# Nanobody variants against a four-helix bundle protein

The target is a four-helix bundle protein from the Bacteroidota/Chlorobiota group. Its binding site is a mostly helical face, where alanines and larger hydrophobic residues lie among tyrosines and charged side chains.

Target sequence: MFDDEDNDFDFNEEDFDPSEFQREQERIHNLPVYKKAMEIAAITQAICESIDPKKDDLDIRSMMLQNAYVIGSKISGAEGGDLFTLRMENAVIIKIHARELLAQTSLCQAEGLSNNHYLQILRDEIEQFKLLFIEWVKSFDKTNDIKDDWGLFYD

Starting nanobody (VHH) sequence: EVQLVESGGGLVQPGRSLTLSCAASGFTYDVYYMGWYRQAPGKQRELVAAIVVKHIIYADSVKGRFTISRDNAKNSIYLQMNSLRPEDTALYYCAADNYDFGIKKRYWGQGTQVTVSS

Folding the sequences together gives this model.
């Protein structure tokens, strides 16, 4: 038996608390995994801006920037709620984009687009992100969940 | 509400030095990216130097001559420009990135003119 009113979103401006909103934003911005994601985005930006656009026929820079920014946005998405399955969906997206960015450092090197010293800095930062990501995912509460109706994340 | 204010530009002779300053205000969270850019007449804006967390990146044309530094307490960056050449003549811009839920927005200062001529 389902109550359709439970699926409606009531919009109530009186419940908005600017100081609580700001505290939640500060919590997310201080997560180690979030900080590292922002560091990776900044490093990726600087590397991409150092690349001569005339040499980048495949537009690898745009792909790298897209990957780097999705990581941060999906950490924020996973922090917007506490249901295990929904958080894990964001985590899978983060993993995919981090691995793509790592592969793109090798493509940049192969195409001679960037200084390998700067690319190695980015690779090392992605490795550090992976370690923080693992600890962050371990923190997800498996008991606060709904079963995925697409058959993922059984248990 | 975010503001970047550059200072320190001027007219100098070749071989001399200048220090540019950029103060950032109005950011709510950590600023992970600050950098100096320049635009010479008829050219596209180009990166000169960036501080990216604890890493520094320089354009090849200024490496060894320019030094970028940061005062985290003031959210300020500096560009020490030594051994200036006429080709360094440009409008110099400070840039900083704001991140909110993974979305980046870049802010620019108004620019400060550096002119290197005899």
């Amino acid at each position: 038996m389902f109550d359709d009113e439970d699926n409606d979103f009531d919009f109530n401006e009186e419940d908005f608390d600017p100081s609580e909103f700001q505290r939640e934003q500060e919590r997310i911005h201080n997560l180690p995994v979030y900080k590292k994601a922002m560091e990776i985005a900044a490093i990726t930006q600087a590397i991409c801006e150092s690349i001569d656009p005339k040499k980048d026929d495949l537009d690898i820079r745009s792909m790298m920037l897209q990957n780097a920014y999705v990581i941060g946005s999906k950490i924020s998405g996973a922090e917007g709620g506490d249901l295990f399955t929904l958080r894990m969906e964001n985590a899978v997206i983060i993993k995919i984009h981090a691995r793509e960015l790592l592969a793109q450092t090798s493509l940049c090197q192969a195409e001679g687009l960037s200084n390998n010293h700067y690319l190695q800095i980015l690779r090392d930062e992605i490795e550090q992100f992976k370690l923080l990501f693992i600890e962050w995912v371990k923190s997800f509460d498996k008991t606060n969940d709904i079963k995925d109706d697409w058959g993922l994340f059984y248990d | 509400e975010v503001q970047l204010v550059e200072s320190g530009g001027g007219l100098v002779q070749p071989g001399r030095s200048l220090t540019l300053s950029c103060a950032a205000s109005g950011f709510t969270y950590d600023v992970y990216y600050m950098g100096w850019y320049r635009q010479a007449p008829g050219k596209q804006r180009e990166l000169v130097a960036a501080i990216v967390v604890k890493h520094i990146i320089y354009a090849d044309s200024v490496k060894g001559r320019f030094t970028i530094s940061r005062d985290n307490a003031k959210n300020s960056i500096y560009l020490q420009m030594n051994s200036l050449r006429p080709e360094d003549t440009a409008l110099y811009y400070c840039a900083a990135d704001n991140y909110d839920f993974g979305i980046k927005k870049r802010y620019w200062g108004q620019g400060t003119q550096v002119t290197v001529s005899s």

All structures and binding outcomes here are computed predictions, and none has been tested by experiment. Residues are numbered sequentially along each chain, without an antibody numbering scheme. Every mutation is in the nanobody, and each variant is compared with its parent, the best design up to that point.

## CDR1 and CDR2 along the helical face

Y29F leaves predicted binding about the same, and the starting design remains the parent. In CDR1, Y29 hydrogen-bonds to target Q25 and rests against target H29. Phenylalanine keeps the H29 contact and touches target E26 but cannot make the hydrogen bond, while binder Y33 loses contact with target Q45. The hydroxyl at position 29 therefore seems dispensable.

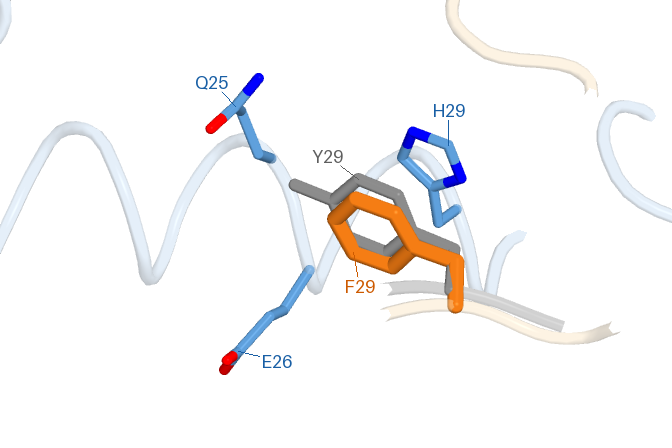
Y29F is shown with the old side chain in gray, the new one in orange, and target Q25, E26 and H29 in blue. The close-ups each come from a single predicted structure, whose polar contacts are dashed; the text goes by what most predictions agree on, which may be fewer bonds.

D30N ranks lower than the parent and is dropped. The CDR1 aspartate only grazes target K35, and asparagine has no stable contact with the target. The two side chains are similar in size, so the likely cost is the loss of a negative charge near the lysine, an attraction that can act without close contact.

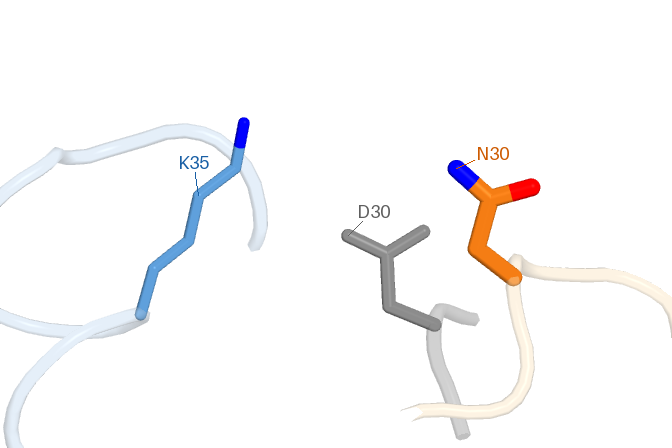
D30N is shown beside target K35.

With H55V, predicted binding is stronger, and this variant becomes the parent. The CDR2 histidine lies against target I43 and I121, whereas valine contacts only I121. A small nonpolar side chain may suit these isoleucines, although the contacts alone do not explain the gain.

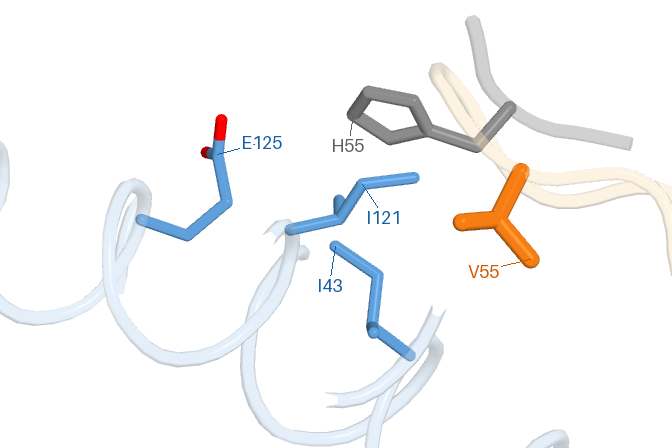
H55V is shown with target I43, I121 and E125.

Y33I is a poorer predicted binder and is not kept. In CDR1, Y33 covers target A42, Q45 and A46 and hydrogen-bonds to target E49. Isoleucine retains only the two alanine contacts, and its shorter reach may account for the decline. Elsewhere, binder Y99 gains a backbone hydrogen bond with target H29, and binder Y29 loses contact with target E26.

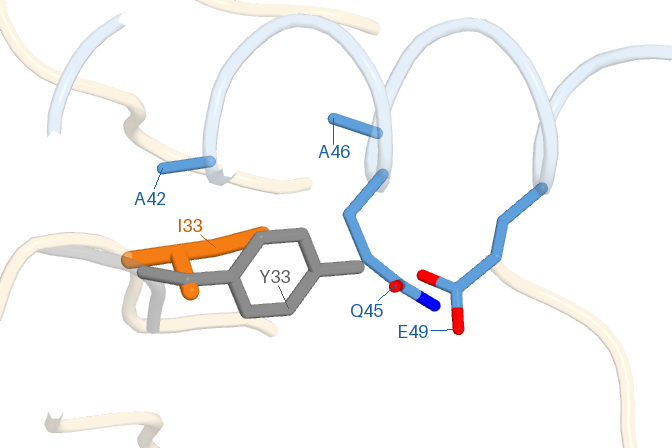
Y33I is shown with target A42, Q45, A46 and E49.

Y29S is expected to be a weaker binder, so the tyrosine stays. In this parent its ring lies against target E26 and H29, but serine makes no lasting contact. In CDR3, F101 also loses its backbone hydrogen bond to target Y34 and its contact with target S76, while gaining one with target F21. Together with the neutral Y29F result, this suggests that the ring is the useful part of residue 29.

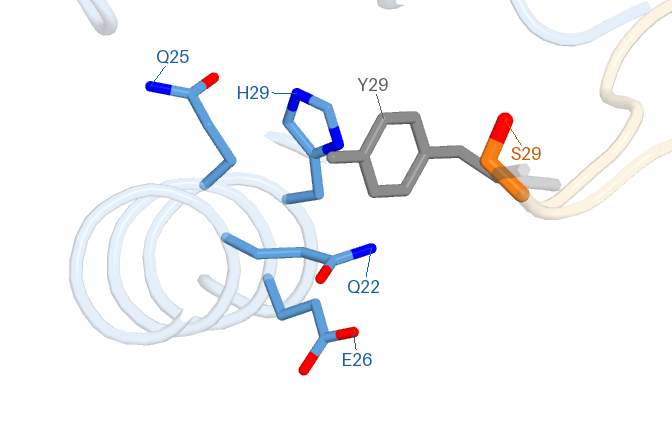
Y29S is shown with target Q22, Q25, E26 and H29.

D30E ranks level with the parent and is not adopted. Glutamate lacks even the marginal contact that aspartate makes with target K35. Asparagine lacks it too, yet only asparagine ranks lower, which supports the inference that charge matters more than direct contact at position 30.

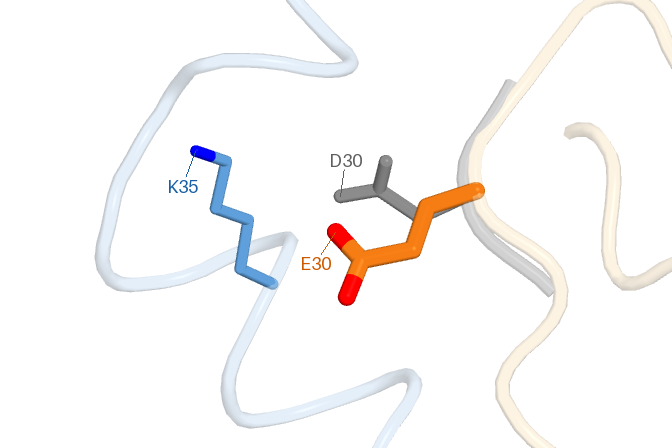
D30E is shown beside target K35.

## CDR3 and its neighboring loops

Y33L+Y99F is a better predicted binder, and both mutations are carried forward. Leucine in CDR1 only brushes target A42 and A46, giving up the tyrosine's contact with target Q45 and its hydrogen bond to target E49. In CDR3, F99 keeps the packing against target M38, A41 and Y69, but loses the contact with target A42 and a backbone hydrogen bond to target Y34. Binder F101 also loses its backbone bond to that tyrosine, and binder Y29 no longer touches target E26.

These losses do not explain the improvement. Phenylalanine may suit the largely nonpolar patch because it has no hydroxyl to bury, but neither mutation is tested alone, so neither can take the credit.

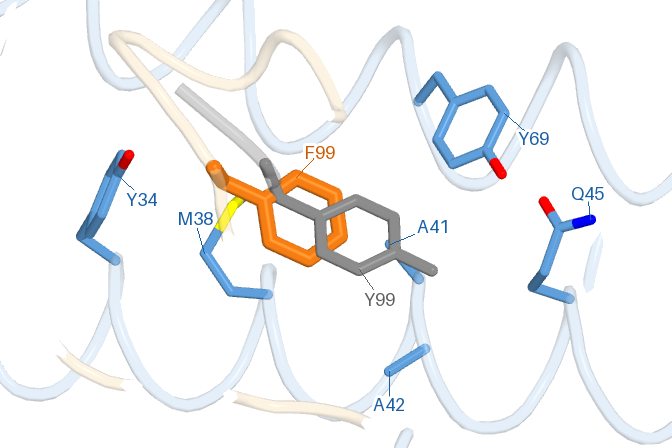
Y99F is shown with target Y34, M38, A41, A42, Q45 and Y69.

V55H makes little difference to predicted binding, and valine is retained. The restored CDR2 histidine keeps the contact with target I121, adds one with target I43 and hydrogen-bonds to target E125. The extra contacts bring no net benefit, and valine's earlier advantage appears to depend on the surrounding sequence.

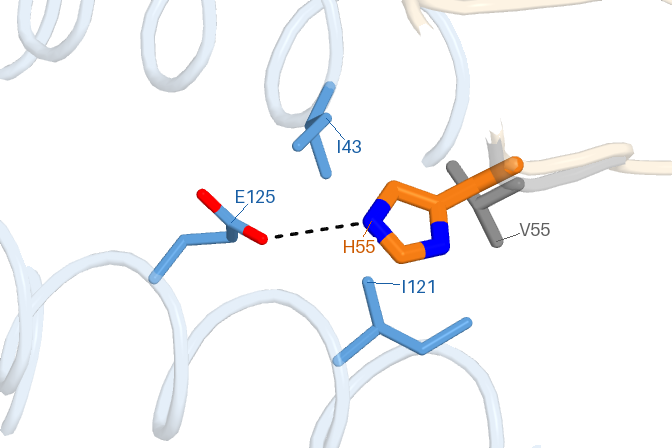
V55H is shown with target I43, I121 and E125.

For F99L+R106H, predicted binding is far weaker, and the parent stands. Where F99 spans target M38, A41 and Y69, leucine reaches only M38. Further along CDR3, the salt bridge from R106 to target E49 gives way to a glancing contact between histidine and target Q45. Histidine is shorter than arginine and mostly uncharged at neutral pH. Either the reduced packing or the lost ion pair could be responsible, and both may contribute.

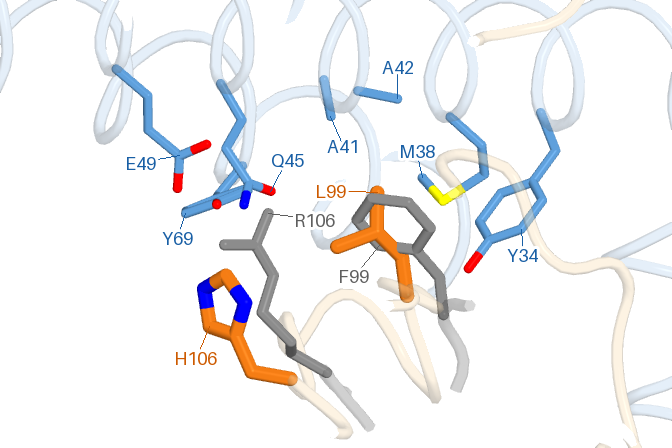
F99L+R106H is shown with target Y34, M38, A41, A42, Q45, E49 and Y69.

F101S ranks about the same as the parent and is not taken forward. The CDR3 phenylalanine lies against target Q25 and S76, whereas serine hydrogen-bonds to S76 and makes a backbone hydrogen bond with target Y34. Binder G102 loses its own backbone bond to that tyrosine. Binder F99 trades target M38 for target A42 and Q45, and binder L33 settles against A42. Polar contacts and local repacking plausibly offset the missing ring.

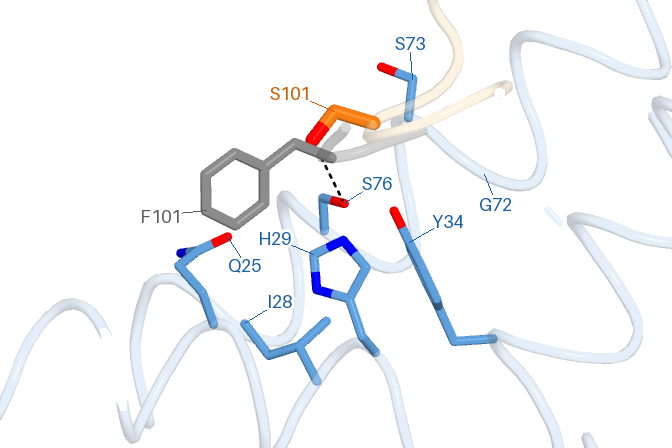
F101S is shown with target Q25, I28, H29, Y34, G72, S73 and S76.

K104N weakens predicted binding and is discarded. Both side chains at this CDR3 position contact target Y69. Binder F99 even gains a contact with target A42, and binder F101 a backbone hydrogen bond with target Y34. The contacts thus leave the decline unexplained, though lysine's length or charge may play a part.

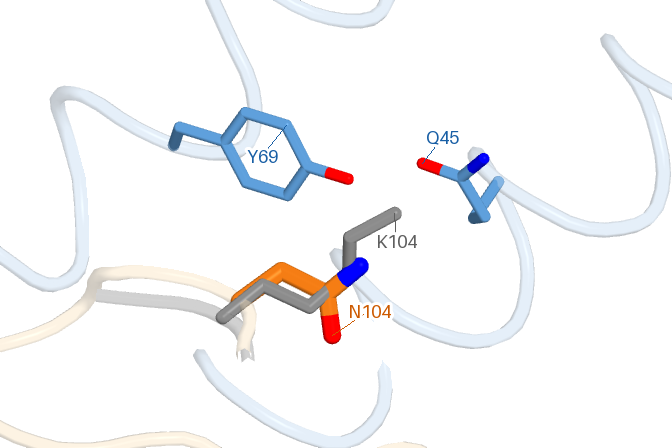
K104N is shown with target Q45 and Y69.

L33Q+F99V is expected to be a much weaker binder, and neither mutation is kept. Glutamine, like leucine, only skims target A42 and A46, and adds a faint contact with target E49. Valine at 99 keeps target M38 but loses target A41 and Y69, while binder V53 gains a contact with target I43. Both variants that remove the ring at 99 lose the same packing and fall sharply. This points to a need for an aromatic residue there, although each carries a second mutation.

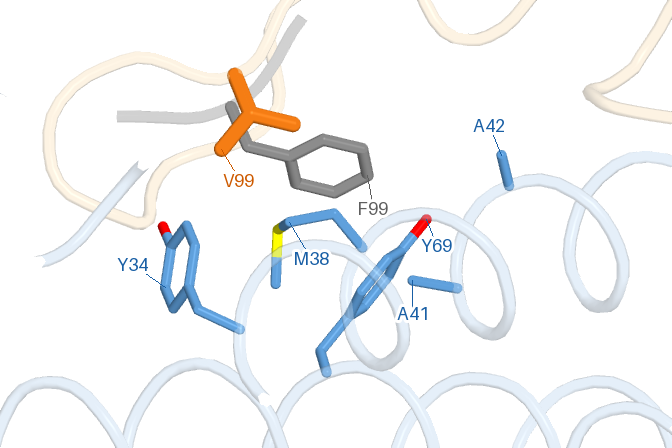
F99V is shown with target Y34, M38, A41, A42 and Y69.

## The CDR2 edge and the central helix

Y58W has no appreciable effect on rank, and the parent is unchanged. Either residue at this CDR2 position makes a backbone hydrogen bond with target Y118, which probably explains why a larger ring is tolerated. A salt bridge also appears between binder D30 and target K35, without a net gain.

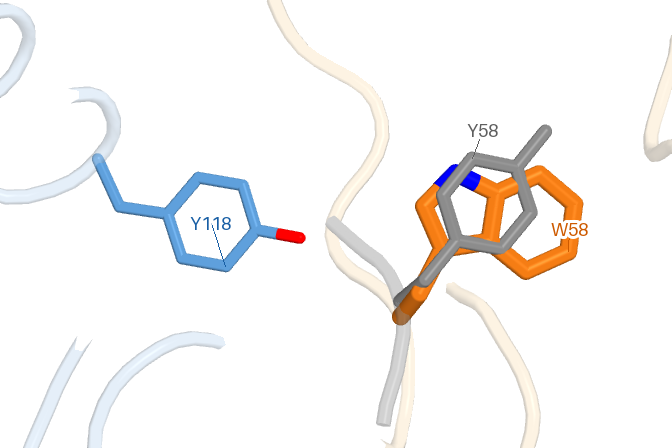
Y58W is shown beside target Y118.

L33F is a far poorer predicted binder, so leucine remains. Phenylalanine packs against target A42 and A46, which leucine only brushes, so lost contacts cannot explain the result. One possibility is that a rigid ring fits poorly this close to the helix, and that tyrosine offsets the cost through its hydrogen bond to target E49. Bulk cannot be the whole explanation, since the smaller isoleucine ranks below tyrosine in an earlier parent.

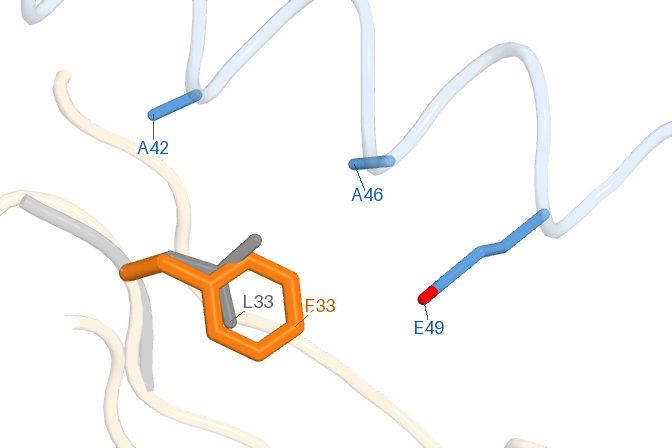
L33F is shown with target A42, A46 and E49.

D97T ranks higher and becomes the parent. The CDR3 aspartate makes only slight contact with target Q45, and threonine has no persistent target contact. Elsewhere, binder Y29 gains contacts with target Y34 and M38, and binder D30 forms a salt bridge with target K35. Binder Y32 loses target M38 and E39, and binder V52 loses target I43. The benefit is probably indirect: removing a charge may alter how the loops sit or ease repulsion from the target's acidic residues.

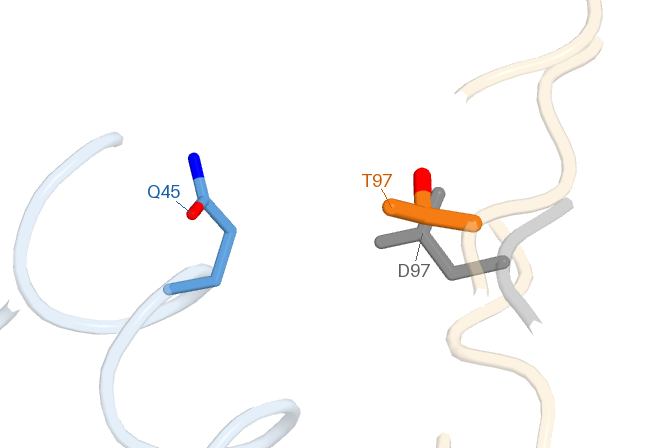
D97T is shown beside target Q45.

## The whole interface

The best design overall is Y33L+H55V+D97T+Y99F. It ranks far higher than the starting nanobody, and its interface is predicted with confidence.

Final sequence: EVQLVESGGGLVQPGRSLTLSCAASGFTYDVYLMGWYRQAPGKQRELVAAIVVKVIIYADSVKGRFTISRDNAKNSIYLQMNSLRPEDTALYYCAATNFDFGIKKRYWGQGTQVTVSS

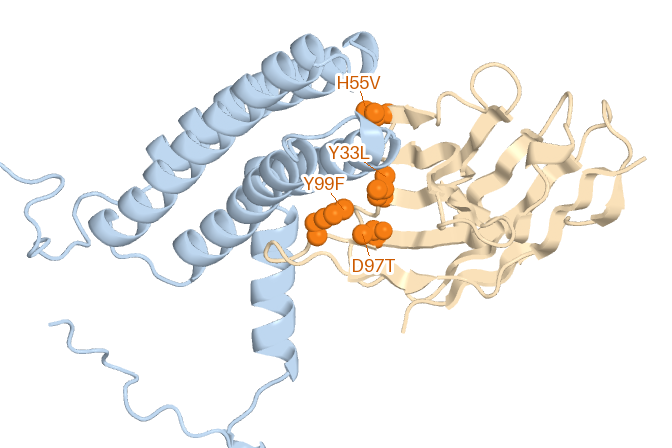
The final complex is shown with the target in pale blue, the binder in pale orange, and the side chains that differ from the start as orange spheres.

The predictions favor a hydrophobic center bordered by polar and charged contacts. At the center, an aromatic residue at binder position 99 covers target A41, A42, Q45 and Y69, with F99 and L33 the preferred pairing among those tried. In CDR2, V55 and I57 cover target I43, A46, I47, Y118 and I121, although histidine can also serve at 55.

Around this center, the predictions favor a ring at binder position 29, an acidic residue at 30 near target K35, threonine over aspartate at 97, and lysine over asparagine at 104. Target E49 is held by a salt bridge from binder R106 and a hydrogen bond from framework Y37. Binder positions 58 and 101 are more permissive, accepting tryptophan and serine respectively.

The changes to avoid, on these predictions, are serine at 29, loss of the charge at 30, and isoleucine or especially phenylalanine at 33. Aliphatic residues at 99 are also disfavored, at least when combined with glutamine at 33 or histidine at 106.